The target is an APOBEC-like N-terminal domain-containing protein from Bacteroides.

Target sequence: MKSLYLIVICFLFFSCNHNTRRNKQIVDWIGTTISIPQHIDTICVHPTNKNFDLKHKESYKILVYVDSIACTSCNLDLYLWNELITETSKEISNKVTFLFYCQPRSEERNALRNLMKRDRFLLPIYIDEYNKIGIQNNFIKEFNYECFLLDQENKILLIGDPTQNMKLWNLYKETIKSNHI

Starting minibinder sequence: GLSPEERIQEKHKEFLKILRKQLEIMLEAANAGDKSEEQKAKNEAAVEVGLKELGRRFMAREYAALAQ

Structure prediction before any mutation:
Amino acid sequence: MKSLYLIVICFLFFSCNHNTRRNKQIVDWIGTTISIPQHIDTICVHPTNKNFDLKHKESYKILVYVDSIACTSCNLDLYLWNELITETSKEISNKVTFLFYCQPRSEERNALRNLMKRDRFLLPIYIDEYNKIGIQNNFIKEFNYECFLLDQENKILLIGDPTQNMKLWNLYKETIKSNHI
Amino acid sequence: GLSPEERIQEKHKEFLKILRKQLEIMLEAANAGDKSEEQKAKNEAAVEVGLKELGRRFMAREYAALAQ
């Protein structure tokens, strides 16, 4: 009982500083260029999906990053991502590529594969076992789970999970459609 | 068409528009719940400082790229 109250009180105090940390992340990272590693193995539950990566060289990218500390199956709500992917295929399909870079632990991989089947998630998930993308971009100091909108040169335009905020998702779409930055 | 400098100015205008919208979305989330007027004012000031600094960095990067 007493430890629960202490945990709740500490949580309330720390929530006051959250905006300052997010503002600093935006200021530090917006406009920087992401290095996307090549030759990363994938999990894909759709056996006929091949050569999809060739389409995204000249497109905007929505990069989803989940490190080994975060629970991949807990943080990736694949049903919600499917809704966004489906919406973009109708409105902006030739302008954006979705990239999922994750480091699921070995025991987590079958659960992830089962979730991809259950939710009919057809895109590959890059299994970046050694966290190449996180290390070469210094993400390990900042993020466990994060989403980025990248321009055609992989420059960060927006930061934040659009499955959790419809205004942010609308801003993602508006930014991609504007094609000016 | 547009000169290189005019393209940079148009890019700058669009960049600031998108950035302000992003920071306002975050400001709305940060001000959710029972926040004091003092805390809301601090959050708003942080948005304006961020816009100014990022706008300056964007222009510096664009002009550096043009010089190459």

Every structure and binding outcome here comes from computation, not from experiment.

## Variant 1: positions 28 and 50

Combining p.Glu28Tyr in the binder's first helix with p.Gly50Glu in its second is predicted to be deleterious, so the starting design remains the reference, the best so far. Tyr28 rests against target Lys167 but cannot reproduce glutamate's salt bridge. Glu50 brings a charge up to the target's nonpolar Val27, which may also be costly.

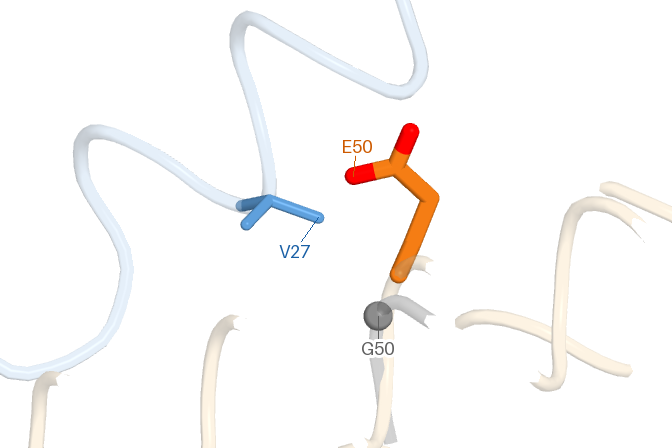
The p.Gly50Glu site beside target Val27, with the old residue gray, the new one orange and the target blue. In every panel, a dashed line is a polar contact in that particular model; the text goes by what most predictions agree on, which may be fewer bonds.

## Variant 2: positions 18 and 21

The first-helix mutations p.Ile18Leu and p.Lys21Asn are expected to hurt. Leu18 keeps target Thr175 but trades Ile181 for Leu157, Leu158 and Leu171. Asn21 loses lysine's salt bridge to target Glu174, and binder Glu14 slips off target His180. Reaching more hydrophobic residues does not guarantee a better fit.

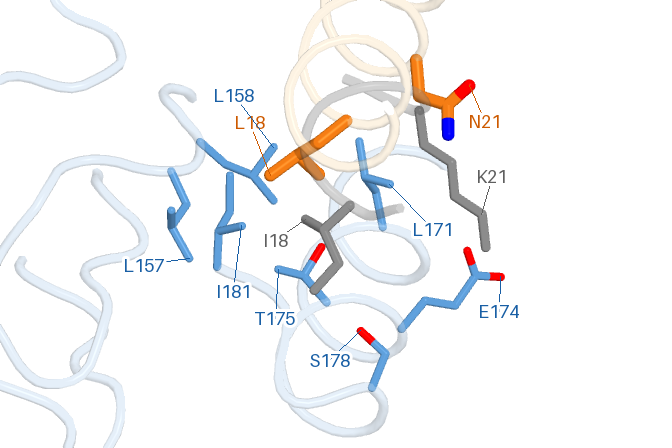
p.Ile18Leu and p.Lys21Asn among target Leu157, Leu158, Leu171, Glu174, Thr175 and Ile181.

## Variant 3: positions 11 and 21

Together, p.Lys11Arg and p.Lys21Gln in the first helix are predicted to be neutral. Position 11 gives up only faint contacts with target His180 and Ile181. Gln21 stays against target Leu171 without the Glu174 salt bridge, suggesting that this charge pair is dispensable.

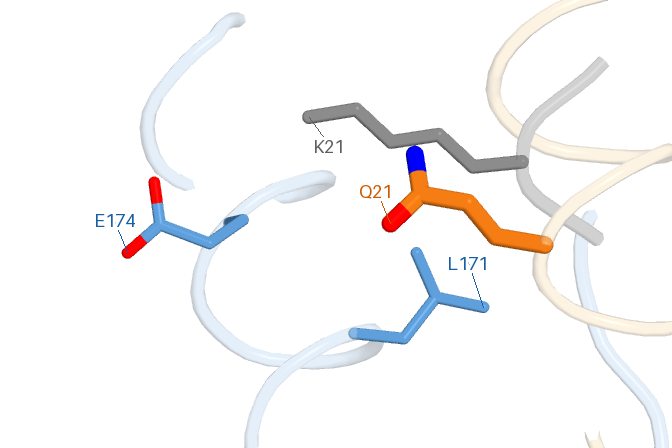
p.Lys21Gln beside target Leu171 and Glu174.

## Variant 4: positions 11 and 28

With p.Lys11Arg and p.Glu28Trp, the design is inferior by the score. Arg11 only grazes target His180, while Trp28 replaces the salt bridge to target Lys167 with a glancing contact. Since Arg11 also appears in a neutral variant, position 28 is the likelier cause.

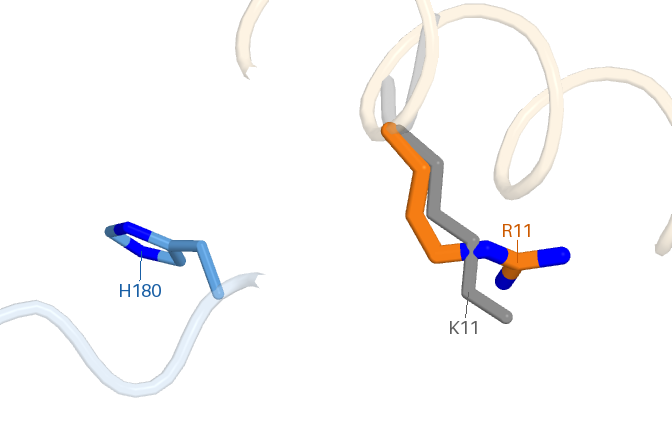
p.Lys11Arg near target His180, with the old binder overlaid on the new pose.

## Variant 5: positions 15, 25 and 54

The predicted effect of p.Phe15Met, p.Ile25Phe and p.Leu54Ile is strongly negative. In the reference, first-helix Phe15 and second-helix Leu54 both meet target Ile30, while Ile25 nestles among target Lys167, Leu168 and Leu171. The variant cannot be placed reliably, so its contacts are unknown. All three replacements are hydrophobic, hinting that shape matters too.

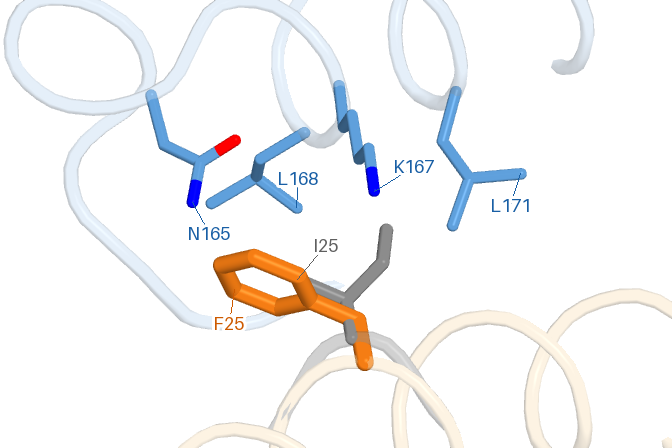
p.Ile25Phe with target Asn165, Lys167, Leu168 and Leu171.

## Variant 6: positions 14 and 21

The variant carrying p.Glu14Asp and p.Lys21Asn is expected to be a weaker binder. First-helix Glu14 lies against target His180 and Ile181, whereas the shorter aspartate hydrogen-bonds to His180 and loses Ile181. Asn21 drops the salt bridge, but so does Gln21 in a neutral variant. Lost reach, or the poor helix-forming tendency of both new residues, may be the better explanation.

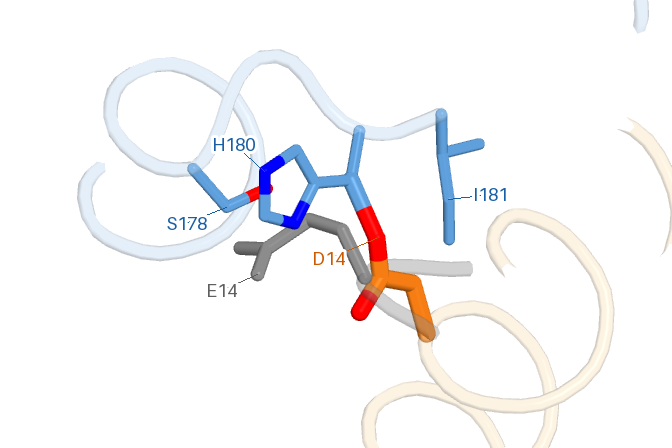
p.Glu14Asp near target Ser178, His180 and Ile181.

## Variant 7: positions 23 and 26

Introducing p.Leu23Tyr and p.Met26Arg into the first helix is predicted to be beneficial, and this becomes the reference. Tyr23 settles against target Asn23 and Ile26, which leucine only brushes. Arg26 keeps methionine's contact with Ile26 and adds hydrogen bonds to the target backbone at Arg22 and Ile159. These combined gains apparently outweigh having Arg22's positive charge nearby.

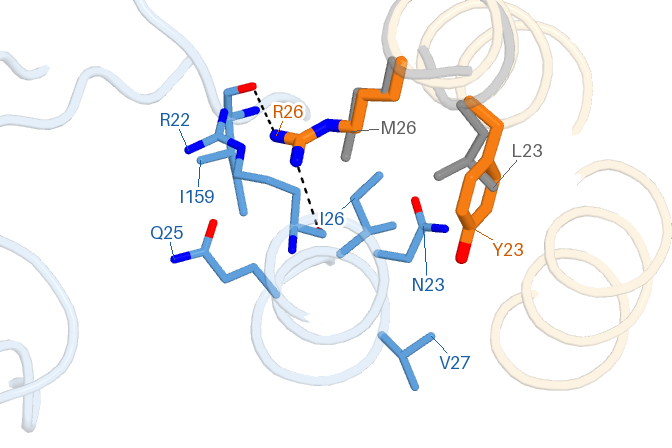
p.Leu23Tyr and p.Met26Arg with target Arg22, Asn23, Ile26 and Ile159.

## Variant 8: positions 11, 28 and 53

The trio p.Lys11Leu, p.Glu28Asp and p.Glu53Gln is far inferior by the score, and no dependable binding mode emerges. In the reference, Lys11 and second-helix Glu53 hardly reach the target, whereas Glu28 pairs with target Lys167. Aspartate may be too short for that bridge, though no single mutation can be blamed.

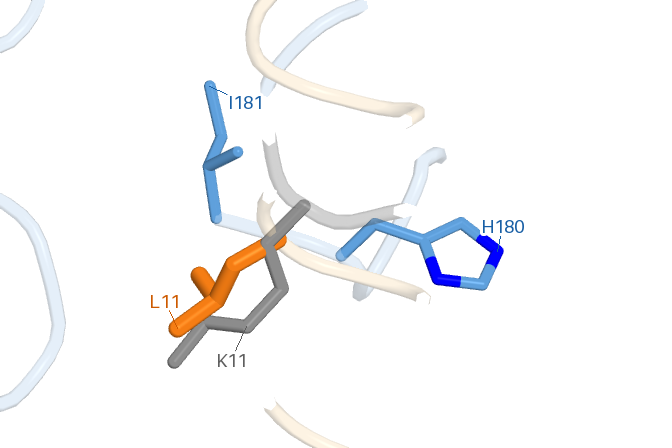
p.Lys11Leu near target His180 and Ile181, overlaid on the reference pose.

## Variant 9: positions 23, 32 and 46

The reversion p.Tyr23Leu, together with p.Ala32Pro and p.Ala46Phe, is expected to help, and all three carry forward. From the second helix, Phe46 reaches target Asn23 and Val27, where alanine makes no lasting contact. Its ring plausibly takes over from Tyr23 on this target helix, while Pro32, in the loop, stays off the interface. Binder Arg26 gains a hydrogen bond to target Asn19, though binder Gln22 and Leu54 lose target Ile26.

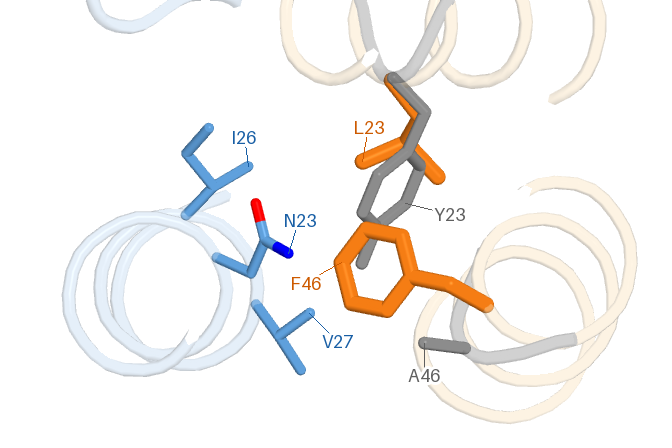
p.Tyr23Leu and p.Ala46Phe beside target Asn23, Ile26 and Val27.

## Variant 10: positions 22 and 26

Pairing p.Gln22Leu with p.Arg26Ser has essentially no predicted effect, so the reference stands. First-helix Leu22 cannot make glutamine's hydrogen bonds to the target backbone at Leu157 and Ile159, but it keeps Leu158 and adds Ile26. Of arginine's contacts, Ser26 retains only a hydrogen bond to target Asn23. New hydrophobic contacts, including binder Leu19 against target Ile30, may offset the polar losses.

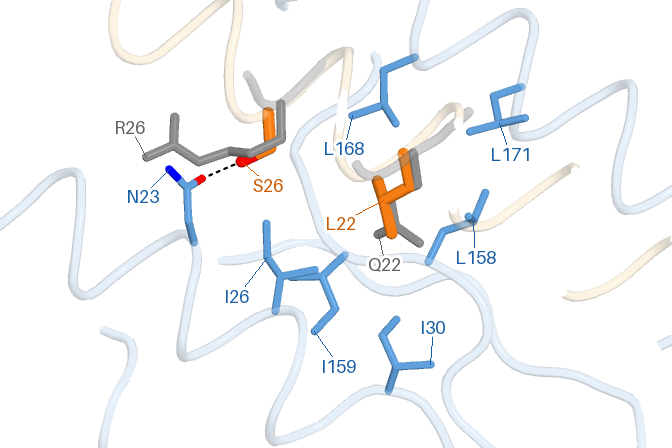
p.Gln22Leu and p.Arg26Ser with target Asn23, Ile26, Leu158 and Ile159.

## Variant 11: positions 19, 21 and 26

The first-helix set p.Leu19Gln, p.Lys21Arg and p.Arg26Leu is predicted to be neutral and is not kept. Unlike the reference's leucine, Gln19 meets target Ile30 and hydrogen-bonds to the Leu157 backbone. Arg21 preserves lysine's contacts, while Leu26 holds target Ile26 but forfeits the hydrogen bonds to Asn19 and Asn23. Gains and losses may cancel.

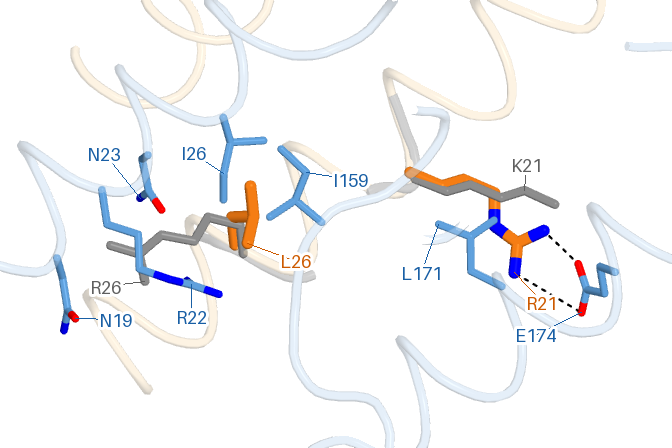
p.Arg26Leu and p.Lys21Arg with target Asn19, Asn23, Ile26, Leu171 and Glu174.

## Variant 12: positions 26 and 49

For p.Arg26Leu with p.Val49Glu, the predicted effect is negative. Leu26 sits against target Asn23 and Ile26 without arginine's hydrogen bonds, this time with no Gln19 that might compensate. Neither residue at second-helix position 49 engages the target, so contacts cannot explain any part it plays.

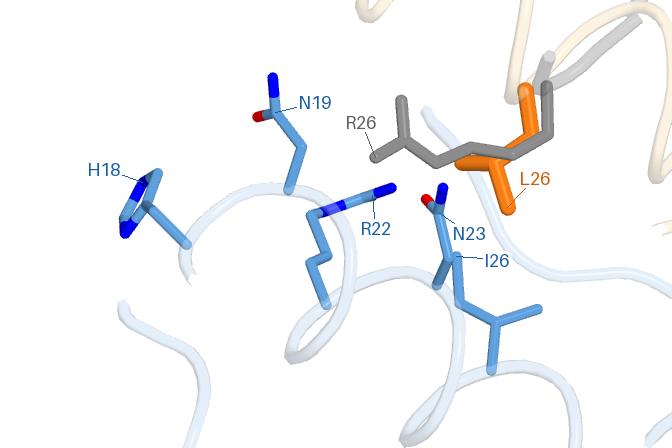
p.Arg26Leu among target Asn19, Arg22, Asn23 and Ile26.

## Variant 13: positions 19 and 50

The design with p.Leu19Gln and p.Gly50Ala is expected to be a stronger binder and becomes the reference. The Gln19 amide again bonds to the backbone of target Leu157, now with Arg26 still present. Ala50 only skims target Val27, but may steady the second helix better than flexible glycine. Binder Arg57 also gains a hydrogen bond to the backbone of target Asp28.

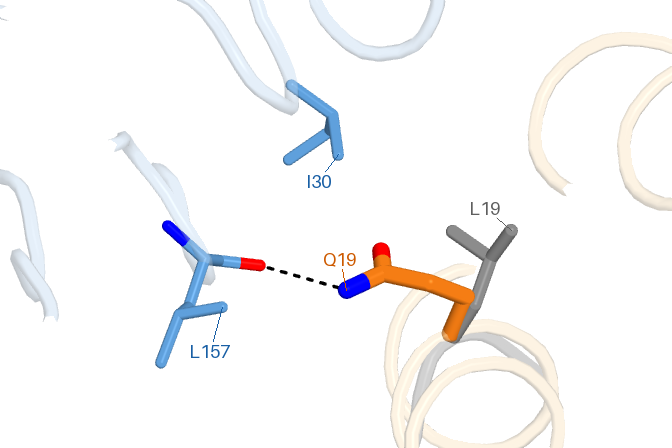
p.Leu19Gln beside target Ile30 and Leu157.

## Variant 14: positions 18 and 25

Applying p.Ile18Val and p.Ile25Gly is predicted to be severely deleterious, leaving no trustworthy model of the complex. The reference's two isoleucines cover target Lys167, Leu168, Leu171, Thr175 and Ile181. Trimming both probably strips away much of that packing, and glycine may also loosen the first helix.

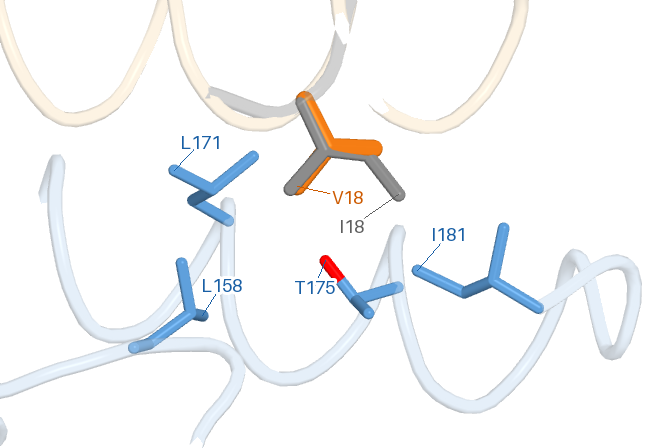
p.Ile18Val near target Leu158, Leu171, Thr175 and Ile181, overlaid on the reference pose.

## Variant 15: positions 11, 15 and 23

The mutations p.Lys11Leu, p.Phe15Leu and p.Leu23Val are expected to hurt badly. Leu15 loses the aromatic ring's contact with target Ile30 and merely brushes Ile181. Positions 11 and 23 are marginal before and after, which points toward Phe15. However, Leu11 also appears in variant 8 and cannot be ruled out.

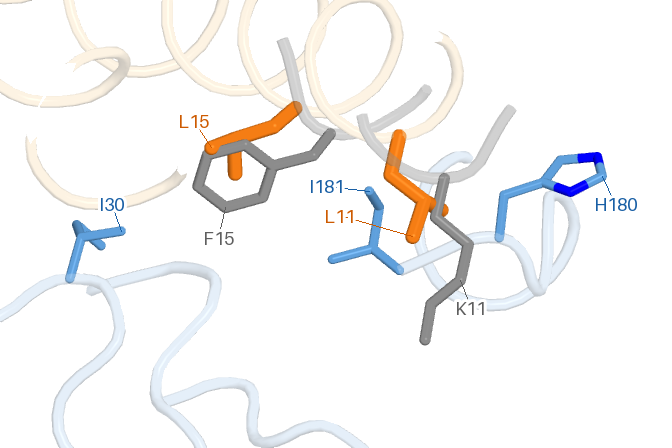
p.Phe15Leu and p.Lys11Leu with target Ile30, His180 and Ile181.

## Variant 16: positions 18 and 57

Combining p.Ile18Leu with p.Arg57Tyr gives a design that is inferior by the score. On the second helix, Tyr57 leans on target Val27 but lacks arginine's hydrogen bonds to the Val27 and Asp28 backbone. Leu18 adds target Leu158 and Leu171, yet binder Glu14 loses target His180, as in variant 2. Either mutation could be responsible.

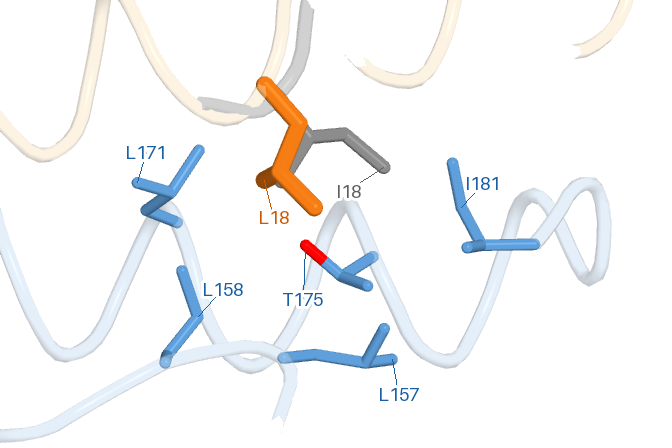
p.Ile18Leu among target Leu157, Leu158, Leu171, Thr175 and Ile181.

## What the target wants

The best design is variant 13, far superior to the start by the score and with a confidently predicted interface. It carries p.Leu19Gln, p.Met26Arg, p.Ala32Pro, p.Ala46Phe and p.Gly50Ala.

Final sequence: GLSPEERIQEKHKEFLKIQRKQLEIRLEAANPGDKSEEQKAKNEAFVEVALKELGRRFMAREYAALAQ

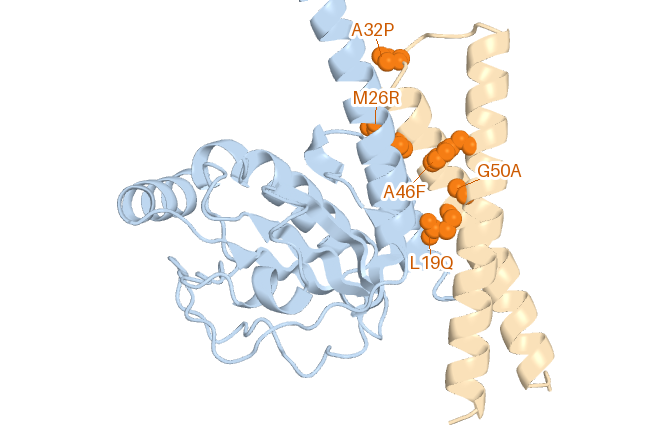
The final complex, with the target pale blue, the binder pale orange and side chains that differ from the start as orange spheres.

The predictions favor well-fitted hydrophobic side chains against two target helices and their adjoining loops. Binder Ile18 and Ile25 cover the surface from target Lys167 to Ile181, while binder Phe15, Phe46 and Leu54 cover target Asn23, Val27 and Ile30.

They also favor long hydrogen-bonding side chains: binder Gln19 and Gln22 for the target strand at Leu157 and Ile159, Arg26 for target Asn19 and Asn23, and Arg57 for the target backbone at Val27 and Asp28. Glutamate is preferred at binder position 28, opposite target Lys167, and at 14, beside target His180 and Ile181. A small residue suits position 50. Position 21 tolerates glutamine or arginine, and 22 and 26 can change when other contacts appear to compensate.

Because the mutations come in groups, each individual lesson is an inference. Still, the predictions argue against shrinking or reshaping the hydrophobic anchors, shortening the glutamates, placing asparagine at 21, putting aromatics at 28 or 57, or pressing an acid against target Val27.